The target is a conserved protein from Tepidicaulis.

Target sequence: MAREYRYHLTFTGTARPEDEMGMVMLIEGEAEGAPAPFSGTARFSSRVETEGETGFTETGEIVFPDGTLRFSTEGYGLITPSADEAKQHGRVSWIIEGGSGAFAGASGFILSNFTVSDEAKVRDSQAAVVFLPD

Starting minibinder sequence: MSLDEVIRLLNSKELGLLFRDPSDKEAFKSQQKKSEKHGKGSVSIAVADSDNGFVNIIYDKDNKDQKAYVYDIEDPISDELKEVLIKLGLLKQ

All structures here are predicted, and every binding outcome is computed from them rather than measured.

## Variant 1: S30H and S42I

With S30H and S42I in the binder, predicted affinity falls sharply. In the starting design, which remains the incumbent, S30 in helix 2 hydrogen-bonds to target E74, while S42 in strand 1 hydrogen-bonds to target E4 and rests against target V129. The variant cannot be placed reliably on the target. Larger side chains may crowd these small polar sites, but either substitution could be responsible.

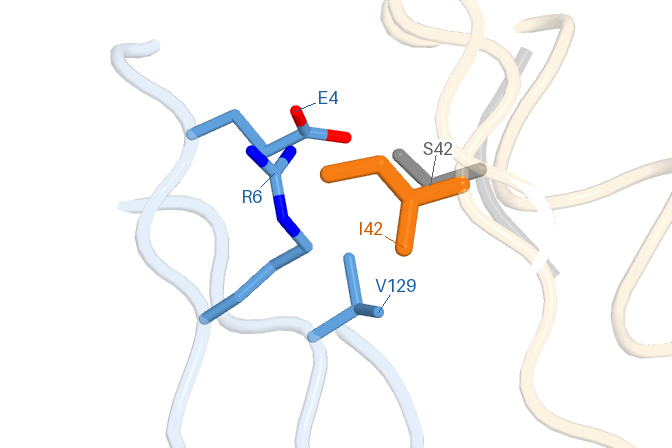
S42I overlaid on the earlier pose, with the old side chain gray, the new one orange and target E4, R6 and V129 blue. Here and below, any dashes link polar atoms that lie close in one sampled model; only those that persist from model to model count as bonds in the text.

## Variant 2: P22F and S50I

Together, P22F in helix 2 and S50I in a loop are expected to reduce affinity greatly. Binder P22 and S50 only graze target Y76 and P81, respectively, yet the variant has no dependable binding mode. Such faint original contacts do not explain the loss.

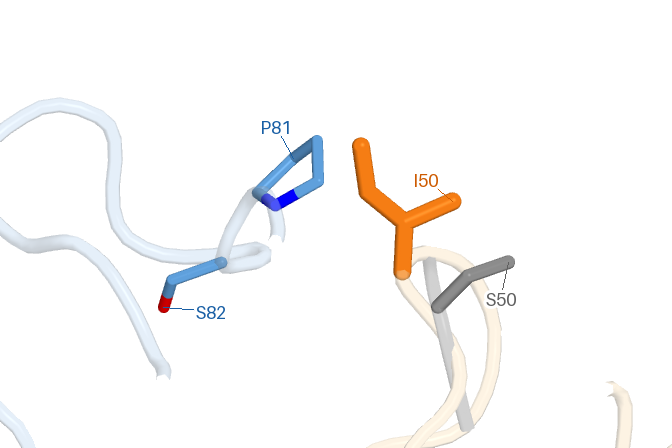
S50I overlaid on the earlier pose, beside target P81 and S82.

## Variant 3: D24N and S42G

This variant pairs D24N with S42G, and computed binding goes down. Neutral asparagine in helix 2 gives up the salt bridge from D24 to target R91, and glycine keeps only a trace of the contact with target E4. The binder shifts, gaining a salt bridge from its D62 to target R6 but losing hydrogen bonds to target Y76. Both original residues may help hold it in register.

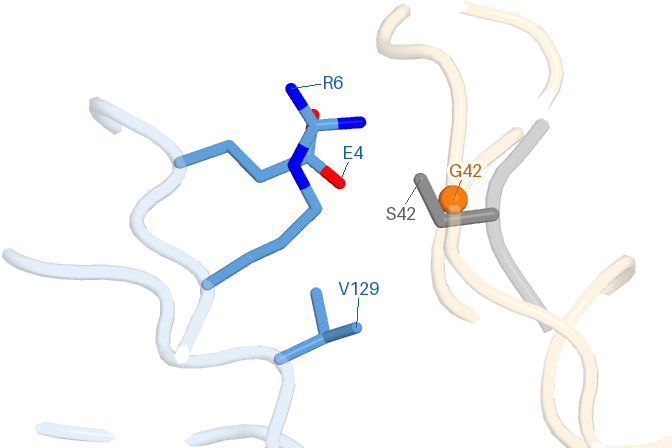
S42G with target E4, R6 and V129.

## Variant 4: H38F and Y71E

When H38F in helix 2 accompanies Y71E in strand 3, predicted affinity falls. Phenylalanine lies against target A2 and F131 as histidine does. Glutamate gains a hydrogen bond to target H8 but lacks the tyrosine's packing against target A127. Losing that ring is a plausible cause, although the pair leaves this unproven.

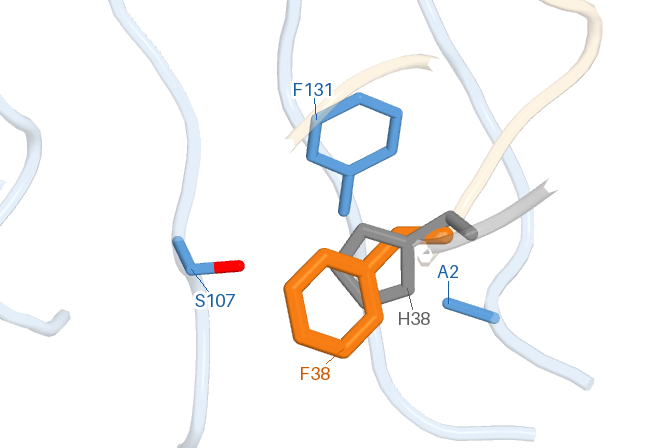
H38F with target A2, S107 and F131.

## Variant 5: K34A

K34A in helix 2 leaves computed binding about level, and the starting design stays the incumbent. The lysine lies along target I95 and F109, while alanine retains the F109 contact. Binder H38 also gains a hydrogen bond to target S107. Either the long side chain contributes little here, or adjustments elsewhere offset its removal.

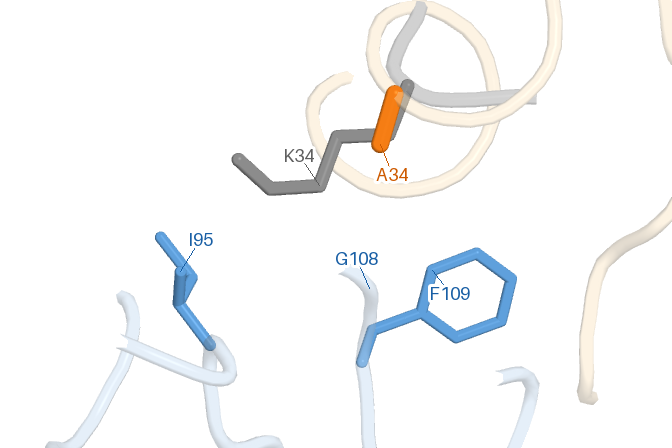
K34A with target I95, G108 and F109.

## Variant 6: D21L

The loop substitution D21L is expected to reduce affinity. Aspartate hydrogen-bonds to target Y76 and nestles against both Y76 and L78, whereas leucine merely brushes L78. Binder S23 loses its packing against Y76 too. Although this patch offers hydrophobic surface, the polar bond appears to be what seats the loop.

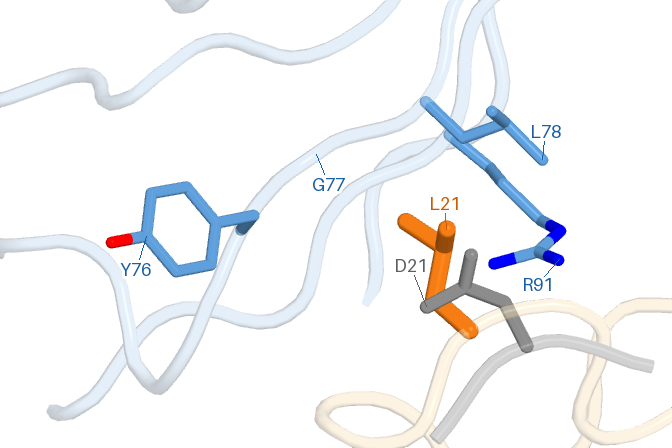
D21L with target Y76, G77, L78 and R91.

## Variant 7: A27H and Q31T

Helix 2 receives A27H and Q31T, and computed binding goes down steeply. In the incumbent, A27 sits just within reach of target E74 and S93, and Q31 leans on target F109. No convincing complex emerges for the variant. Histidine may be too bulky, or the shorter, branched threonine may suit neither the helix nor its contact with F109.

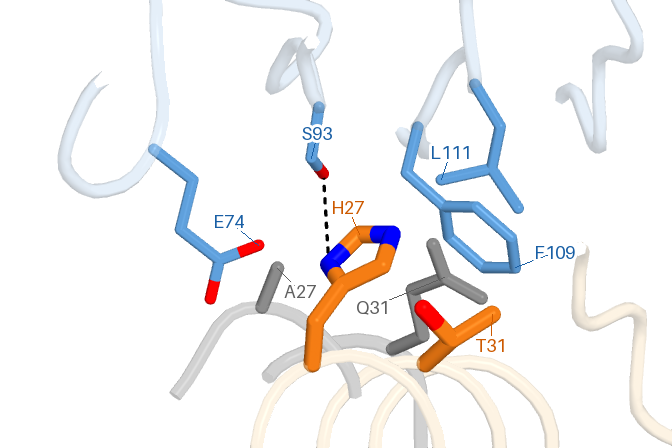
A27H and Q31T with target E74, S93, F109 and L111.

## Variant 8: V43E

After V43E in strand 1, predicted affinity falls far below the incumbent's. Valine has only a glancing contact with target F109, and the variant's position on the target is uncertain. Valine favors strands and tolerates burial, so replacing it with a charge may disturb the binder's own structure.

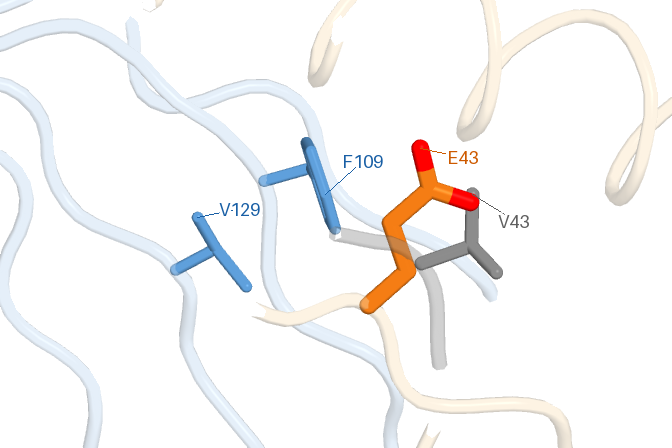
V43E overlaid on the earlier pose, near target F109 and V129.

## Variant 9: Q31W

Q31W alone is expected to reduce affinity severely. The glutamine's contact with target F109 gives way to a complex with no well-defined arrangement. Tryptophan can stack with phenylalanine, but only where there is room. Taken with the earlier variant containing Q31T, the result suggests a site suited to a slender, flexible side chain.

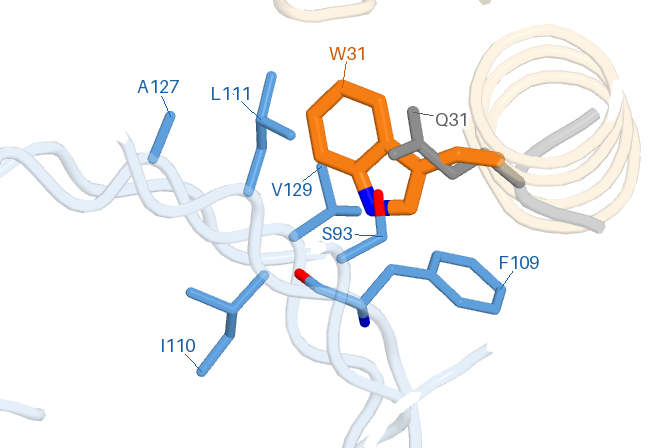
Q31W with target residues including F109, L111 and V129.

## Variant 10: I58R

With I58R in strand 2, predicted affinity rises, and this variant becomes the incumbent. Isoleucine makes no lasting contact with the target, whereas arginine hydrogen-bonds to the backbone of target Y7 and A128. Its length and hydrogen-bond donors probably let it use carbonyl groups that isoleucine cannot. Helix 2 also adjusts, losing some packing while binder K34 gains a salt bridge to target E74 and binder S35 meets target F109.

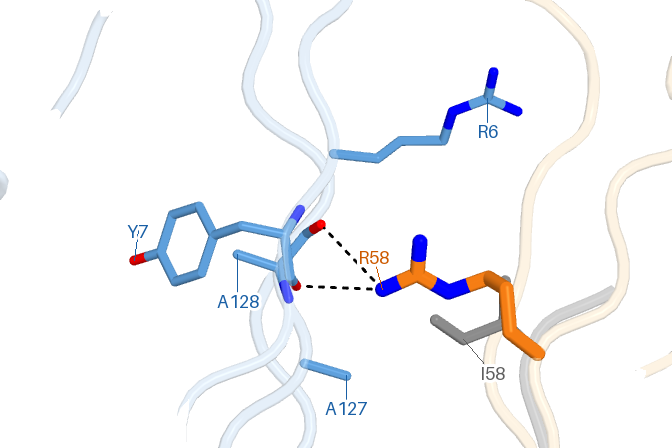
I58R with target R6, Y7, A127 and A128.

## Variant 11: A27Y and S35T

Adding A27Y and S35T to helix 2 sends computed binding down sharply. In the incumbent, A27 fits against target E74 and S35 against target F109, but the variant finds no reliable placement. Both variants with a ring at position 27 fare badly, which suggests limited space, although each carries a second substitution.

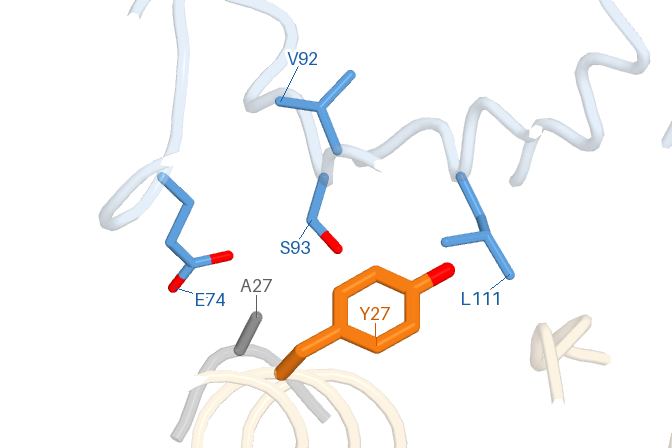
A27Y overlaid on the earlier pose, with target E74, V92, S93 and L111.

## Variant 12: S44G and S50E

S44G in strand 1 and S50E in a loop are together expected to enhance affinity, and both join I58R in the incumbent. Glycine has less contact with target L111 than serine does, and neither residue at position 50 engages the target consistently. These contacts do not account for the gain. Removing a side chain might let the sheet settle more comfortably, but neither substitution can take the credit alone.

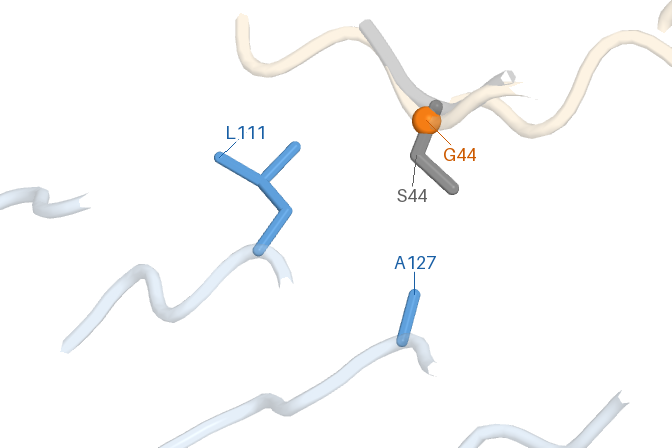
S44G with target L111 and A127.

## Variant 13: D51R

D51R reverses a loop charge, and predicted affinity falls steeply. Aspartate skims target P81, S82 and A83, while arginine skims only A83. So small a change in contact leaves the result unexplained, though the aspartate may support the loop's shape or a favorable charge balance.

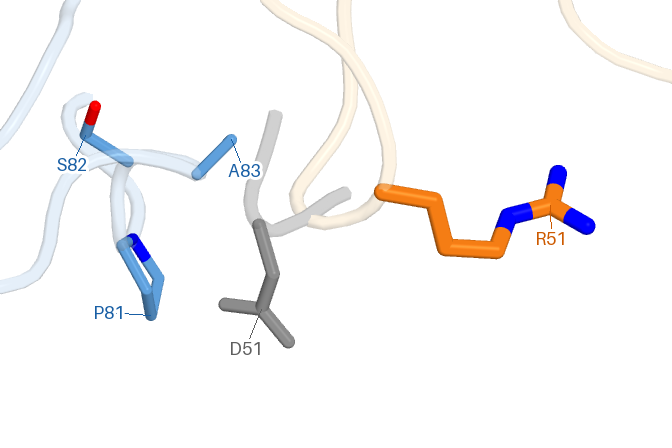
D51R with target P81, S82 and A83.

## Variant 14: H38D and V55L

With H38D in helix 2 and V55L in strand 2, computed binding goes far down, and no trustworthy binding mode remains. The incumbent's H38 rests on target F131, while its V55 has no persistent target partner. Phenylalanine at position 38 preserves that contact in variant 4, but a short carboxylate is probably a poor match for the aromatic surface. Leucine could also disturb the binder's internal packing.

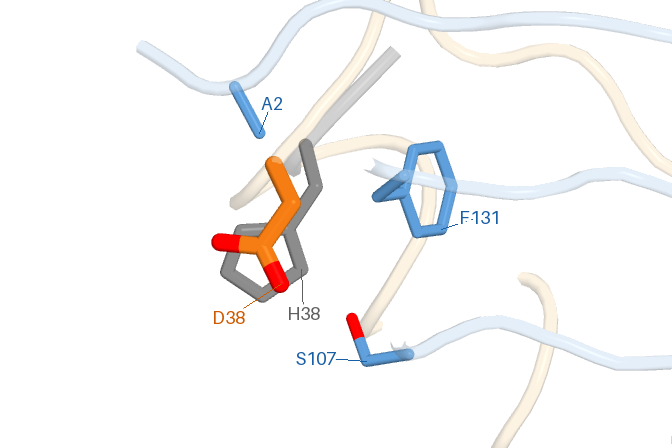
H38D with target A2, S107 and F131.

## Variant 15: Y69W

In strand 3, Y69W is expected to reduce affinity greatly. Tyrosine lightly touches target H8, and tryptophan loses even that. Other contacts disappear as well, including binder S35 against target F109 and the backbone hydrogen bond from binder K40 to target E4. The larger ring may act indirectly, by changing how the binder sits.

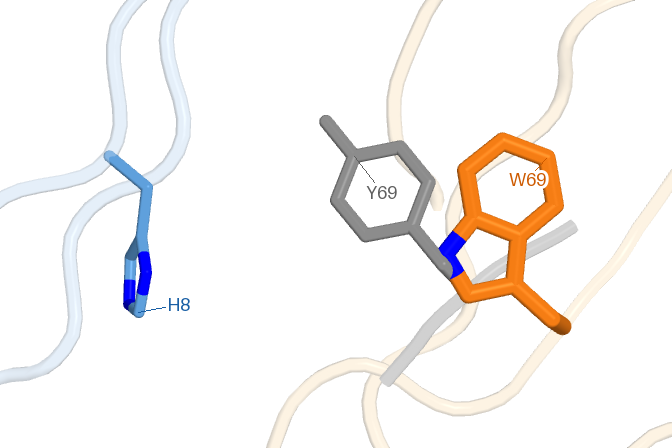
Y69W with target H8.

## Variant 16: D72S

Strand 3 next receives D72S, and predicted affinity falls a long way. Aspartate forms a salt bridge with target R123 and a hydrogen bond with target S125, whereas the serine variant cannot be positioned with confidence. Serine can form hydrogen bonds but is shorter and uncharged, so the carboxylate is likely an important anchor.

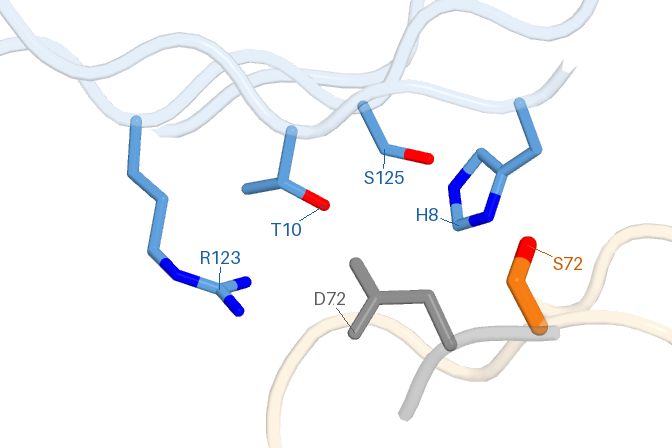
D72S with target H8, T10, R123 and S125.

## Variant 17: E74R

For E74R in the binder's strand 3, computed binding goes down drastically. The glutamate pairs with target K87 and R123 and lies against target T115. Arginine would bring a positive charge to this basic patch, and repulsion is a reasonable explanation for the absence of a well-defined complex.

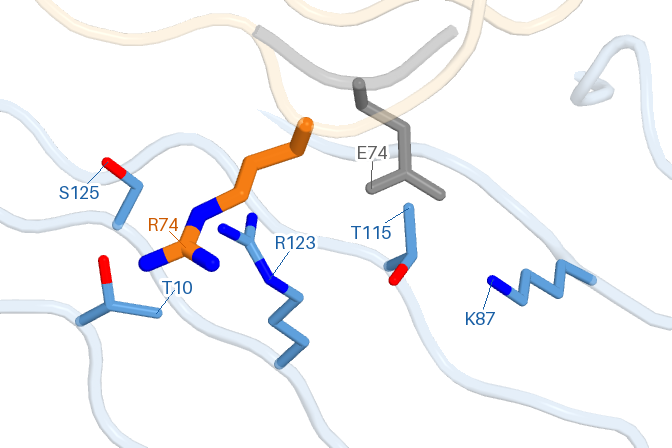
Binder E74R overlaid on the earlier pose, with target residues including K87, T115 and R123.

## Variant 18: F54K

F54K in strand 2 is expected to reduce affinity sharply. The phenyl ring sits against target H89 and N113, while the lysine variant has no clear placement. Lysine removes a flat packing surface and may put a partly buried positive charge near target R91 and R123.

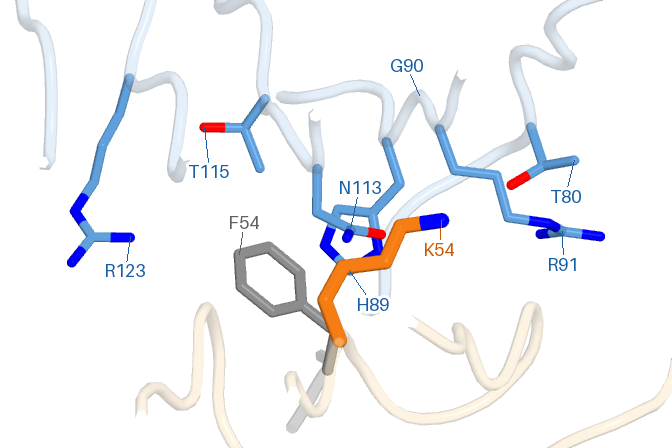
F54K with target residues including H89, R91, N113 and R123.

## Variant 19: A48G

With the loop substitution A48G, computed binding goes up, giving a new incumbent. Alanine just reaches target H89, and glycine has no regular target contact. Elsewhere, binder A46 now meets target R91 and binder E50 meets target P81, while some packing against target N113 and the salt bridge from binder E74 to target K87 are lost. Glycine's flexibility may allow a better overall fit, even though binder R20 approaches the like-charged target R91.

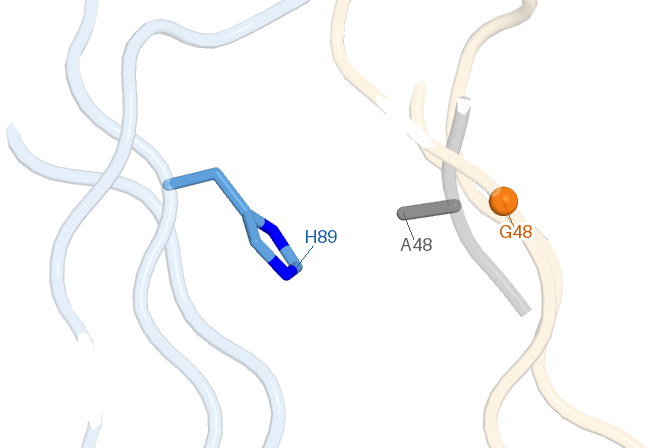
A48G with target H89.

## What the predictions favor

The best design overall is variant 19, which carries S44G, A48G, S50E and I58R. Its predicted affinity is far above that of the starting design, and its interface is modelled with confidence.

Final sequence: MSLDEVIRLLNSKELGLLFRDPSDKEAFKSQQKKSEKHGKGSVGIAVGDEDNGFVNIRYDKDNKDQKAYVYDIEDPISDELKEVLIKLGLLKQ

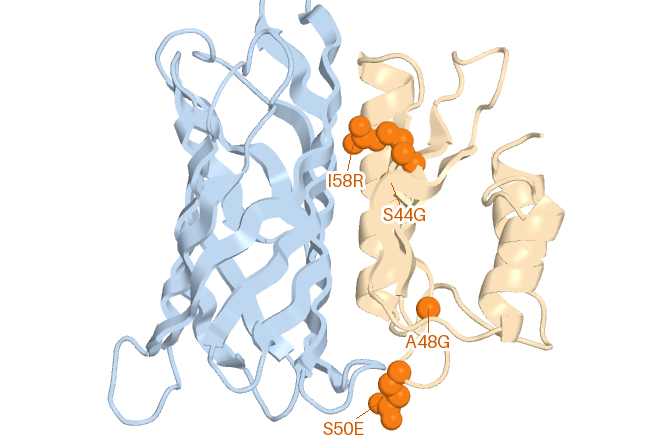
The final complex, with the target pale blue, the binder pale orange and side chains that differ from the start as orange spheres.

Against this target's sheet, the predictions favor a binder with well-placed polar anchors. Acidic residues at binder positions 72 and 74 suit the region around target R123 and H89, aspartate at 21 hydrogen-bonds to target Y76, and arginine at 58 reaches the backbone of target Y7 and A128. Binder D24 also pairs with target R91, although no variant isolates its contribution.

For packing, the predictions favor an aromatic ring at binder position 54 against target H89 and a slender glutamine at 31 against target F109. Paired substitutions give weaker support for keeping binder H38 against target F131, binder Y71 against target H8 and A127, and small residues at binder positions 27, 30, 35 and 42. Glycine is favored at 48, as is glycine at 44 combined with glutamate at 50.

The changes to avoid in the binder are positive charge at 51, 54 or 74, negative charge at 43, loss of the carboxylate at 21 or 72, and tryptophan at 31 or 69. Light contact does not make a position free to vary: binder V43, D51 and Y69 hardly meet the target, yet the substitution tried at each greatly lowers predicted affinity.